Swaps in an antibody Fv against a YokE-like PH domain-containing protein

The target is a YokE-like PH domain-containing protein from Bacillaceae: MQFIAKQPYVKVVRQVSVLEQKDTEEQRYMYLYEDKIVTRYREFSIEDVMDISYRLTGKKEKGMLYLHTLKGVYAYIIKSSPEQFIDAFKARTHSTIHRN

The starting Fv, with its heavy chain (HC) and light chain (LC) each numbered sequentially: VH: QVQLVESGGGVVRPGRSLRLSCAASGFTFSDHTMNWVRQAPGKGLEWVAYIFFDGKYKYYRDSVKGRFTISRDDSKNTLYLQMNSLRTEDTAVYYCARIPGPEAWYYSNLKYMDVWGLGTTVTVSS VL: DIVMTQSPLSLSVTPGEPASISCRSSQSLADPESRTQLDWYLQKPGHSPQLLIYLVSNRASGVPDRFSGSGSGTEYTLKISRVEAEDVGVYYCMQGTERPYTFGQGTKLEIK

Predicted structure:
Amino acid sequence: MQFIAKQPYVKVVRQVSVLEQKDTEEQRYMYLYEDKIVTRYREFSIEDVMDISYRLTGKKEKGMLYLHTLKGVYAYIIKSSPEQFIDAFKARTHSTIHRN
Amino acid sequence: QVQLVESGGGVVRPGRSLRLSCAASGFTFSDHTMNWVRQAPGKGLEWVAYIFFDGKYKYYRDSVKGRFTISRDDSKNTLYLQMNSLRTEDTAVYYCARIPGPEAWYYSNLKYMDVWGLGTTVTVSS
Amino acid sequence: DIVMTQSPLSLSVTPGEPASISCRSSQSLADPESRTQLDWYLQKPGHSPQLLIYLVSNRASGVPDRFSGSGSGTEYTLKISRVEAEDVGVYYCMQGTERPYTFGQGTKLEIK
Repeated sequence: MQFIAKQPYVKVVRQVSVLEQKDTEEQRYMYLYEDKIVTRYREFSIEDVMDISYRLTGKKEKGMLYLHTLKGVYAYIIKSSPEQFIDAFKARTHSTIHRN
Repeated sequence: QVQLVESGGGVVRPGRSLRLSCAASGFTFSDHTMNWVRQAPGKGLEWVAYIFFDGKYKYYRDSVKGRFTISRDDSKNTLYLQMNSLRTEDTAVYYCARIPGPEAWYYSNLKYMDVWGLGTTVTVSS
Repeated sequence: DIVMTQSPLSLSVTPGEPASISCRSSQSLADPESRTQLDWYLQKPGHSPQLLIYLVSNRASGVPDRFSGSGSGTEYTLKISRVEAEDVGVYYCMQGTERPYTFGQGTKLEIK
């Protein structure tokens, strides 16, 4: 099954030592399919995702992407514009919104 | 100085309405998701609602959904709670509370409230 | 809804002695993609709540290092290494994992 769109995101891992506290970043990807959004550890049915929003700060390519779901808001740290991913999501949900 | 000050509380009969305001100062209000939290007399804290920093996404606890409306006016640095069809169980001190802004988002999806208002008292009684 | 259960609901502590407050959730708050949304607030008598510990173990600005938080899964603990008179009040844990966001019942700390 091929994905429709891909959005990079990162997980911040805090490392603590005797001398310092250090944050590192693990690269991950979010994939849009016809019926779902898949992250490293989660799978969201498209019907459970009400909307996707984002905030950019500083250089406009660093920010936070938000999945607004029935259970809550899931946030993902991003370093590239999510506009293409969001546009693909919205195109997909137009067919979902037009109920059969 | 970062500060939140609520107003608009009072004593009303069941079925009536009140509008609470929360005036923000000392920070960029439009950067922050905002909450209402209430505390019934002698009881603990209860989350009521929040409104996303962009003003577009609003979420409520089930017991107030359909009766309460959270809103914000960023030009006035003010958060609102319109409370309709008030019930005796809505009697509480109402606090507005701030979620940290972009500097703290590096820890992702924050729900903790770093600044709280002074509270305004709502009493709903016959 | 995630139910947060605090223990004890009340404690009385001699000044200078340690205190420990536990908070148990009805389901795991662990999230492999996010920080655990478990926070602690203190409400001093006659005052608004104030943030004490955020994301399990981080002290809020201005909070003394005698306060520490720990835990994982469904079990979380707030510790005060040496209780002072200014620590009197009601302590609440809160989860921000799933709506509705919920608090524990509160633990009242008093000085003996």

Every structure and binding outcome here comes from a computed prediction, and none from a measurement.

1. Would you keep the HC Y57W + LC S34R candidate or drop it? Prediction: Drop it; modelled binding suffers. In CDR-H2, HC Tyr57 hydrogen-bonds to target Asp51 and lies against target Ser53 and His68. Tryptophan reaches target Met50 but gives up the hydrogen bond and the Ser53 contact. In CDR-L1, LC Arg34 meets target Tyr74 but brings a positive charge close to target Arg42. Either swap could be responsible, and the start remains the running best.

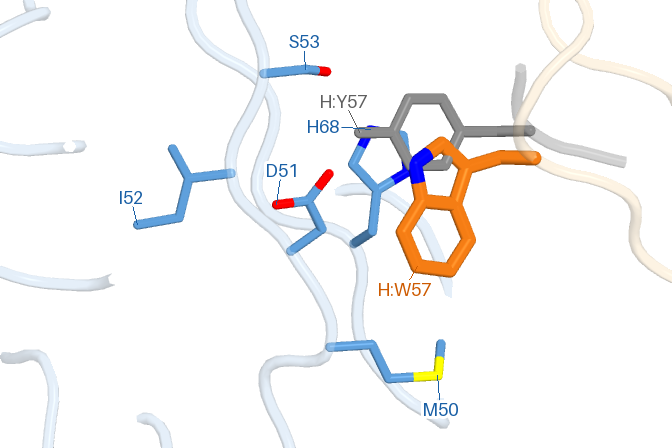
HC Y57W beside target Met50, Asp51, Ser53 and His68, with the old side chain gray, the new one orange and target residues blue. In every panel, a dashed line is a polar contact in that particular model; only those that persist from model to model count as bonds in the text.

2. What's the effect of HC K56Y + HC W105N on binding? Prediction: Negative, and strongly so. HC Lys56 in CDR-H2 has no lasting contact to lose, whereas HC Trp105 in CDR-H3 covers target Thr57, Gly63, Met64 and Ile77. A small, polar asparagine probably cannot replace that broad ring. The candidate cannot be placed reliably on the target, so this reading rests on the old contacts alone.

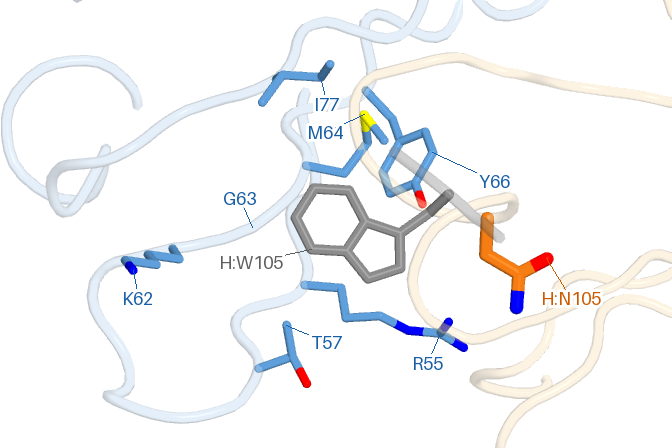
HC W105N laid onto the earlier design's pose, near target Thr57, Gly63, Met64 and Ile77.

3. Is LC R35W an upgrade? Prediction: No, more of a sidegrade. LC Arg35 in CDR-L1 only grazes target Val12 and Arg14, while tryptophan settles against that target arginine. Aromatic rings often pair well with arginine, but this contact brings no clear predicted gain, and the swap is not carried forward.

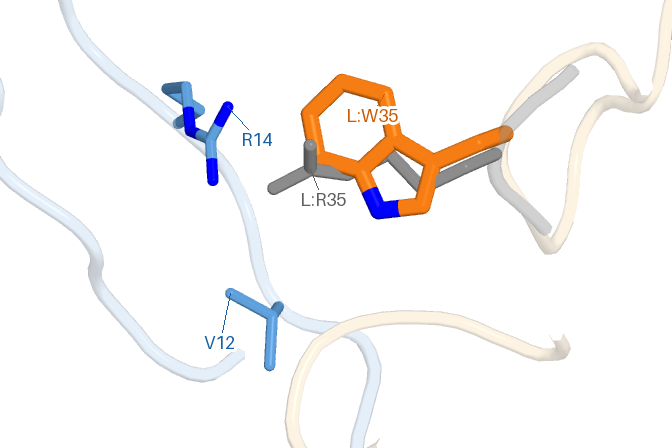
LC R35W beside target Val12 and Arg14.

4. Would you keep HC F53L + HC S108D or drop it? Prediction: Drop it; binding is expected to weaken. HC Phe53 in CDR-H2 rests on target Arg55 and Tyr66, and leucine holds only Arg55. In CDR-H3, HC Asp108 trades the serine's contact with target Met64 for a salt bridge to target Lys11. HC Tyr59 also loses its hold on target His68 and Val73. The lost packing may outweigh the new charge pairing, though neither swap is tested alone.

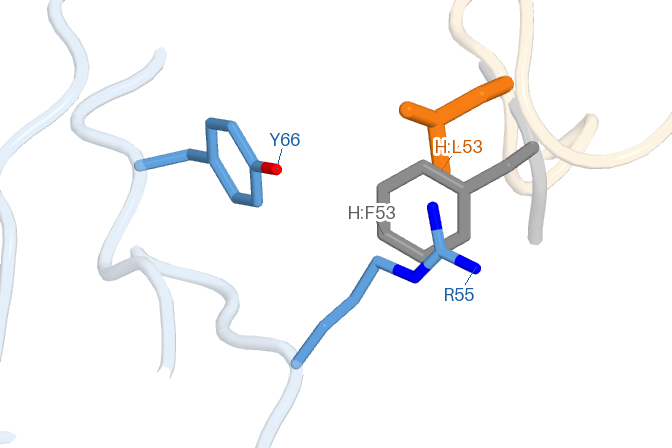
HC F53L beside target Arg55 and Tyr66.

5. How does HC F53A + LC E33D affect binding? Prediction: Negatively. Alanine at HC 53 loses target Tyr66 and scarcely reaches target Arg55. In CDR-L1, the shorter LC Asp33 keeps hydrogen bonds to target Tyr9 and Thr39 and pairs with target Arg28, but lacks the glutamate's bonds to target Tyr76 and the backbone of target Arg40 and Tyr41. Both swaps shorten a side chain that is in use, so both may contribute.

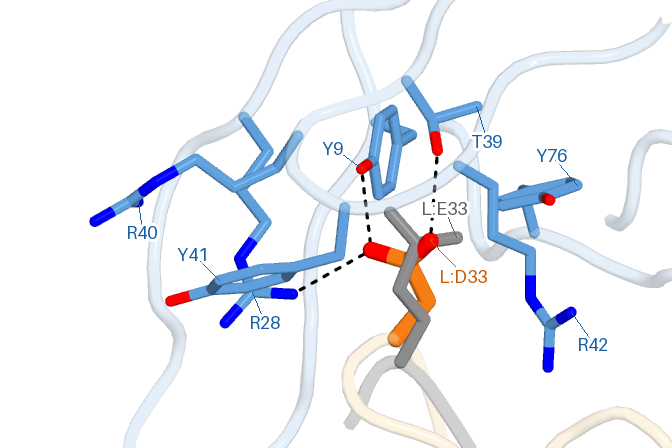
LC E33D among target Tyr9, Arg28, Thr39, Arg40, Tyr41 and Tyr76.

6. Is HC Y57Q an upgrade? Prediction: No, a downgrade. Glutamine preserves the hydrogen bond to target Asp51 and still touches target His68, but the ring's packing against target Asp51 and Ser53 is gone. HC Trp105 also slips off target Met64. Since this swap comes alone, it suggests that HC 57 needs the shape of tyrosine as well as a hydrogen-bond donor.

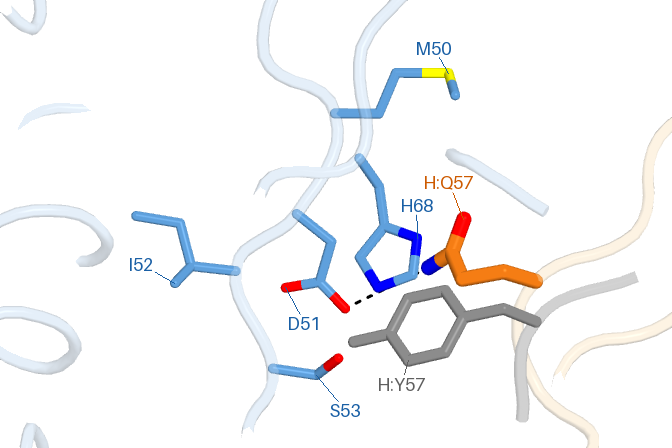
HC Y57Q beside target Asp51, Ser53 and His68.

7. Should the HC F52V + LC P32K candidate be kept or dropped? Prediction: Dropped; computed binding suffers badly. HC Phe52 in CDR-H2 nestles among target Tyr66, His68 and Val73, and LC Pro32 in CDR-L1 leans on target Tyr41. Valine may leave a gap, while lysine may be unwelcome near target Arg40 and Arg42. No trustworthy pose emerges for the candidate, so both ideas remain conjecture.

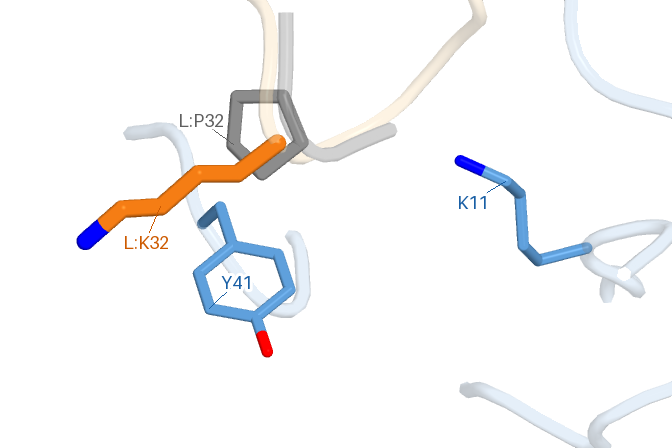
LC P32K beside target Lys11 and Tyr41.

8. What's the effect of HC A104D + LC A30D on binding? Prediction: Positive. Neither alanine has a steady partner on the target. HC Asp104 in CDR-H3 now forms a salt bridge with target Arg14, and HC Tyr106 replaces HC Tyr107 in packing against that arginine. LC Asp30 in CDR-L1 still finds no partner. The salt bridge is the likelier explanation, although the pair leaves that unproven. Both swaps enter the running best.

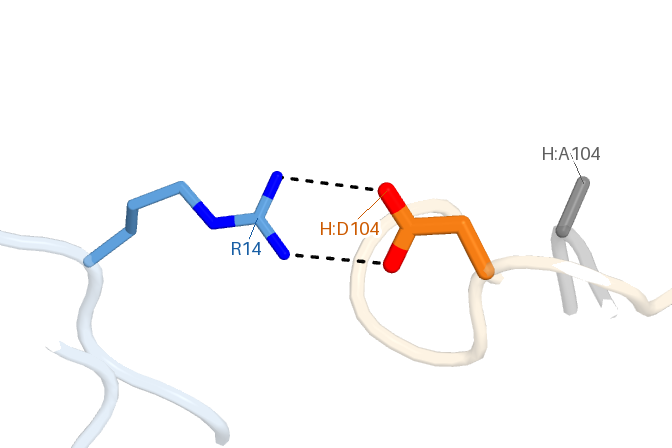
HC A104D beside target Arg14.

9. Is LC S34N an upgrade? Prediction: No, a sidegrade. LC Ser34 brushes target Lys11, and asparagine adds only a faint touch on target Ala75. Elsewhere, HC Trp105 shifts from target Thr57, Gly63 and Met64 to target Ile77 and Lys79. Exchanging small polar residues at this loosely engaged position seems to offer little, and serine stays.

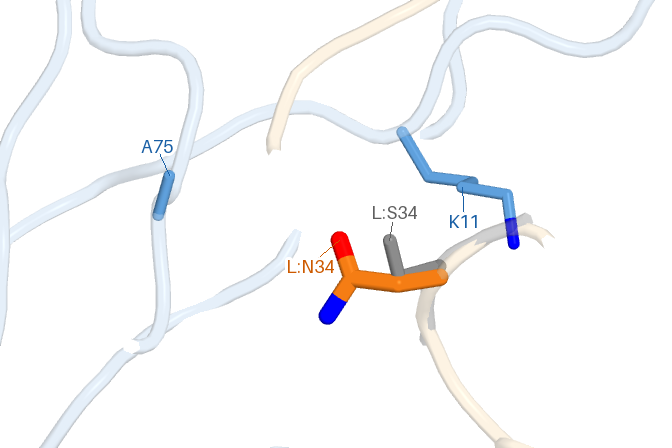
LC S34N beside target Lys11 and Ala75.

10. Would you keep HC F52Y + HC W105L or drop it? Prediction: Drop it; modelled binding falls sharply. HC Tyr52 retains the phenylalanine's contacts with target Tyr66, His68 and Val73. In the running best, HC Trp105 spans target Arg55, Thr57, Lys62, Gly63 and Met64, whereas leucine reaches only Lys62. Together with candidate 2, this points to a need for the large indole ring, though a cost from the added hydroxyl at HC 52 cannot be excluded.

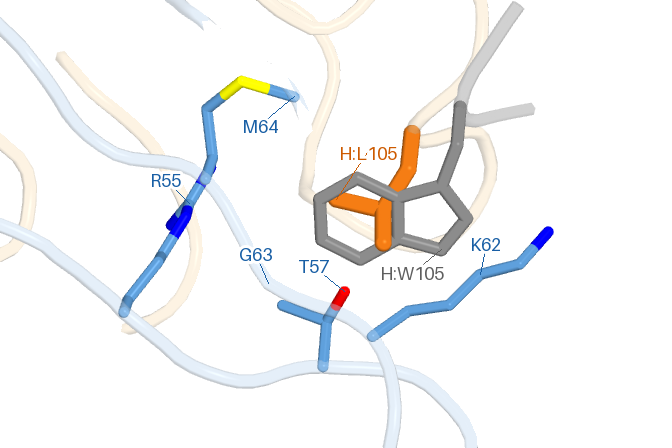
HC W105L among target Arg55, Thr57, Lys62, Gly63 and Met64.

11. What is the effect of LC P32W + LC R35H on binding? Prediction: Positive. LC Trp32 lies against target Tyr41, as proline does, and adds a backbone hydrogen bond to target Arg28. HC Lys111 also gains a bond to the backbone of target Val73. Neither residue at LC 35 holds a steady contact, but histidine may help by reducing positive charge near an arginine-rich surface. The credit cannot be divided, and both swaps join the running best.

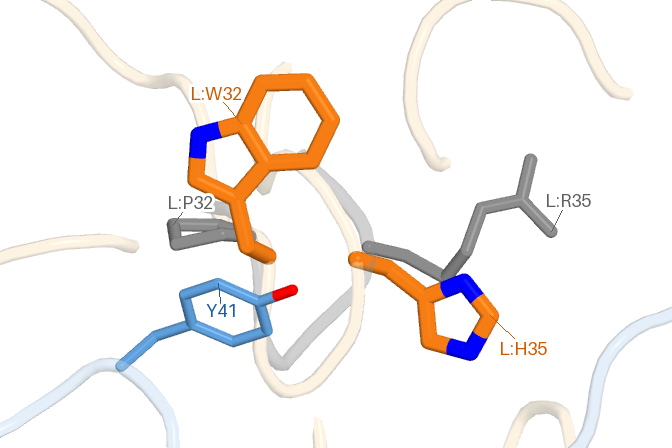
LC P32W + LC R35H, shown with target Tyr41.

12. Is HC S108G + HC N109Q an upgrade? Prediction: No, more of a sidegrade. In CDR-H3, glycine at HC 108 skims target Met64 much as serine does. HC Gln109 gives up target Tyr66, reaches target Val73 and hydrogen-bonds to the backbone of target Ala75. HC Asp31 and HC Glu103 gain salt bridges to target Arg55, while HC Asp104 loses its bridge to target Arg14. Gains and losses appear to cancel, and the running best is unchanged.

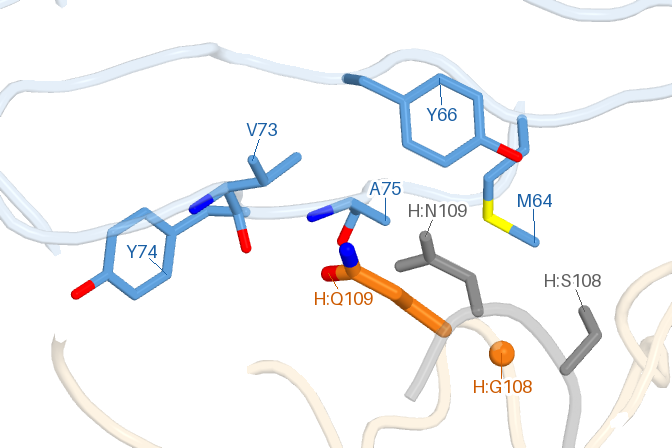
HC S108G + HC N109Q near target Met64, Tyr66, Val73 and Ala75.

13. Would you keep the LC R99Y candidate or drop it? Prediction: Either way; expected binding hardly shifts. LC Arg99 in CDR-L3 hydrogen-bonds to the backbone of target Thr69 and Leu70 and lies along target Lys71 and Gly72. Tyrosine keeps only the packing and a backbone-to-backbone bond with Lys71. New contacts from HC Tyr50 to target Val73, and from HC Tyr59 to target Thr69 and Gly72, may compensate. The swap is not carried forward.

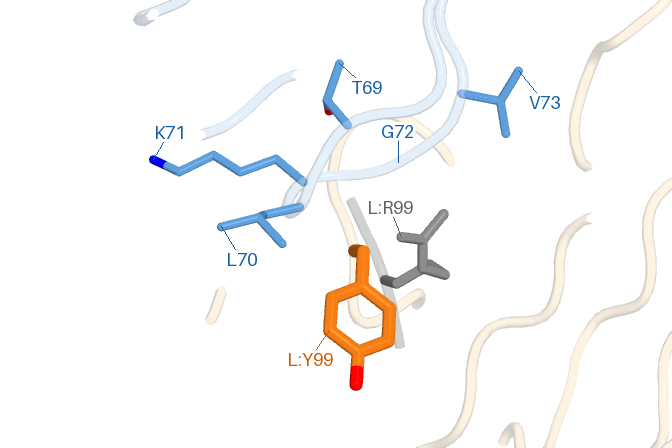
LC R99Y beside target Thr69, Leu70, Lys71 and Gly72.

14. What's the effect of HC Y57I + LC Y101W on binding? Prediction: Negative. Isoleucine at HC 57 touches only target His68 and has no side-chain donor for target Asp51. In CDR-L3, LC 101 makes only glancing contact with either ring. The bridge from HC Asp104 to target Arg14 is also lost. Removing HC Tyr57 is the more plausible cause, in line with candidates 1 and 6.

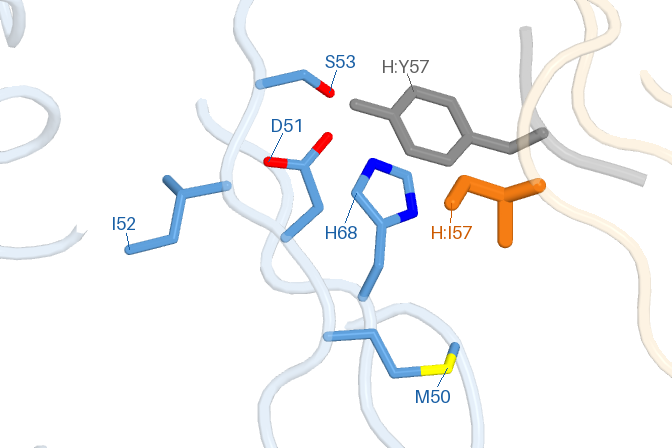
HC Y57I beside target Asp51, Ser53 and His68.

15. Is LC R99F an upgrade? Prediction: Yes, an upgrade. Phenylalanine keeps the backbone bond with target Lys71 and, unlike tyrosine, stays against both target Lys71 and Gly72. The arginine's bonds to target Thr69 and Leu70 go, but HC Tyr59 picks up the Thr69 backbone and HC Tyr50 meets target Val73. An uncharged ring that fits this turn may suit it better than a positive charge beside a lysine. LC Phe99 joins the running best.

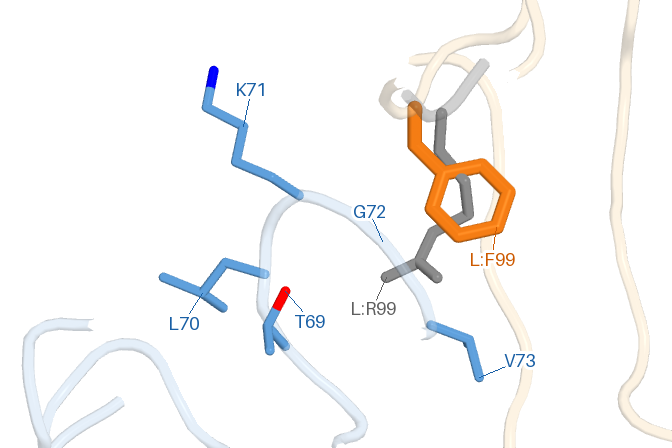
LC R99F beside target Thr69, Lys71, Gly72 and Val73.

16. Would you keep LC E33T or drop it? Prediction: Drop it; computed binding weakens. In the running best, LC Glu33 forms a salt bridge with target Arg28 and hydrogen-bonds to target Tyr9, Thr39 and the backbone of target Arg40 and Tyr41. Threonine merely brushes target Lys11, Thr39 and Arg42. It apparently lacks both the charge and the reach that this polar site favors.

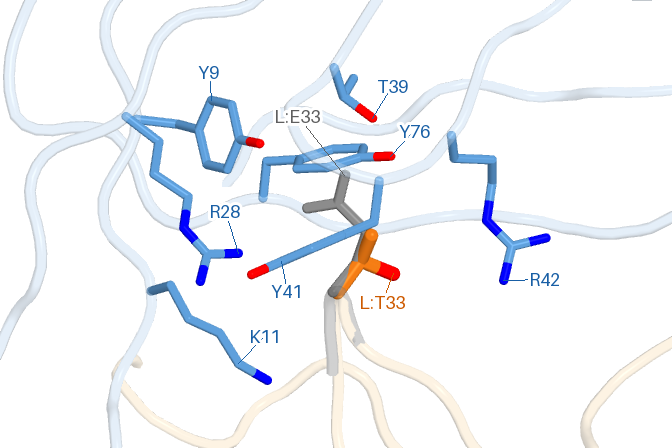
LC E33T among target Tyr9, Lys11, Arg28, Thr39, Tyr41 and Arg42.

17. What's the effect of HC S108E on binding? Prediction: Neutral. Glutamate keeps the serine's contacts with target Met64 and Ile77 and adds a salt bridge to target Lys11. However, LC Ser34 loses its backbone bond to that lysine, as does LC Trp32 to target Arg28. The new bridge may only repay those losses and the cost of shedding water from the charges. Serine stays.

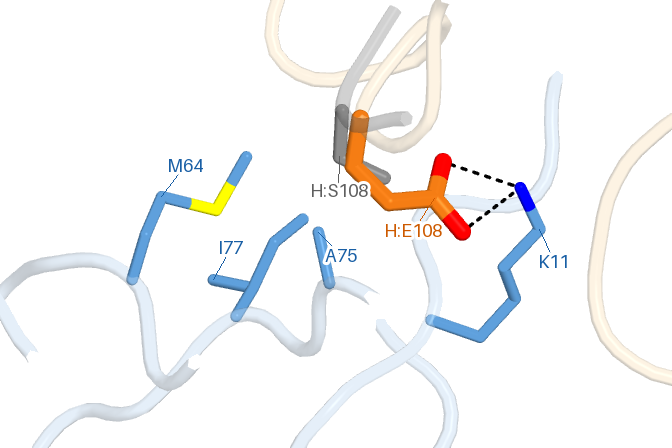
HC S108E beside target Lys11, Met64 and Ile77.

18. Is LC S34D + LC F99H an upgrade? Prediction: No, a sidegrade. LC Asp34 replaces a backbone hydrogen bond to target Lys11 with a salt bridge, while LC Trp32 loses its bond to target Arg28. LC His99 reproduces the phenylalanine's contacts with target Lys71 and Gly72. This looks like an even exchange, though opposing effects of the swaps are possible. Neither is carried forward.

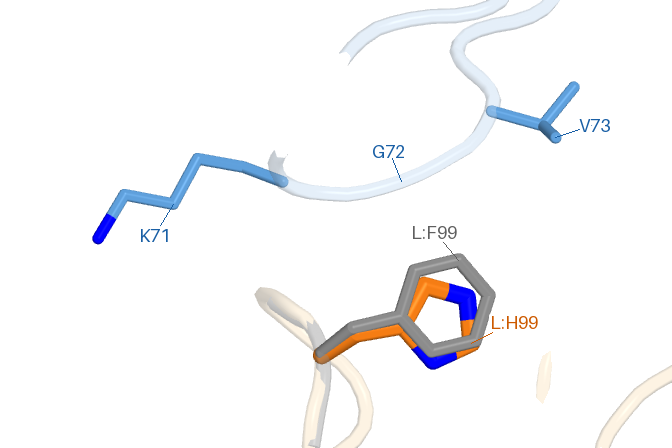
LC F99H beside target Lys71, Gly72 and Val73.

The best design overall is candidate 15, which carries HC A104D + LC A30D + LC P32W + LC R35H + LC R99F. It is predicted to bind far better than the start, with a confidently modelled interface.

Its sequence: VH: QVQLVESGGGVVRPGRSLRLSCAASGFTFSDHTMNWVRQAPGKGLEWVAYIFFDGKYKYYRDSVKGRFTISRDDSKNTLYLQMNSLRTEDTAVYYCARIPGPEDWYYSNLKYMDVWGLGTTVTVSS VL: DIVMTQSPLSLSVTPGEPASISCRSSQSLDDWESHTQLDWYLQKPGHSPQLLIYLVSNRASGVPDRFSGSGSGTEYTLKISRVEAEDVGVYYCMQGTEFPYTFGQGTKLEIK

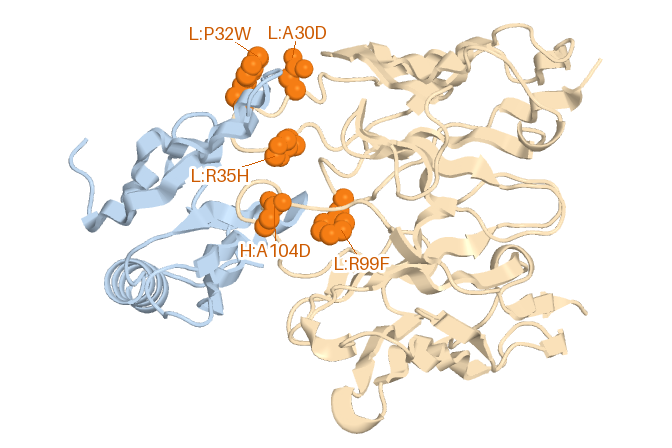
The whole final complex, with the target pale blue, the binder pale orange and the side chains that differ from the start as orange spheres.

The predictions favor a binder that lays aromatic side chains across this target's strands. HC Phe52 and HC Phe53 together cover target Arg55, Tyr66, His68 and Val73, and HC Trp105 spreads over the patch around target Thr57 and Gly63, although the evidence for these three comes from paired swaps. HC Tyr57 supplies both a ring and a hydrogen bond to target Asp51, and LC Phe99 fits the turn at target Lys71 and Gly72.

Acidic residues are favored at particular places. LC 33 does best as glutamate, which reaches the polar site around target Tyr9, Arg28 and Thr39. HC Asp104, facing target Arg14, belongs to one favorable pair of swaps, and LC Trp32 on target Tyr41 belongs to the other, along with LC His35. Salt bridges to target Lys11 bring no net predicted gain in any candidate.

The predictions argue against shrinking the HC aromatics, replacing HC Tyr57 even with a larger ring, and shortening LC Glu33. More tentatively, they also disfavor adding positive charge to CDR-L1 near the target's arginines.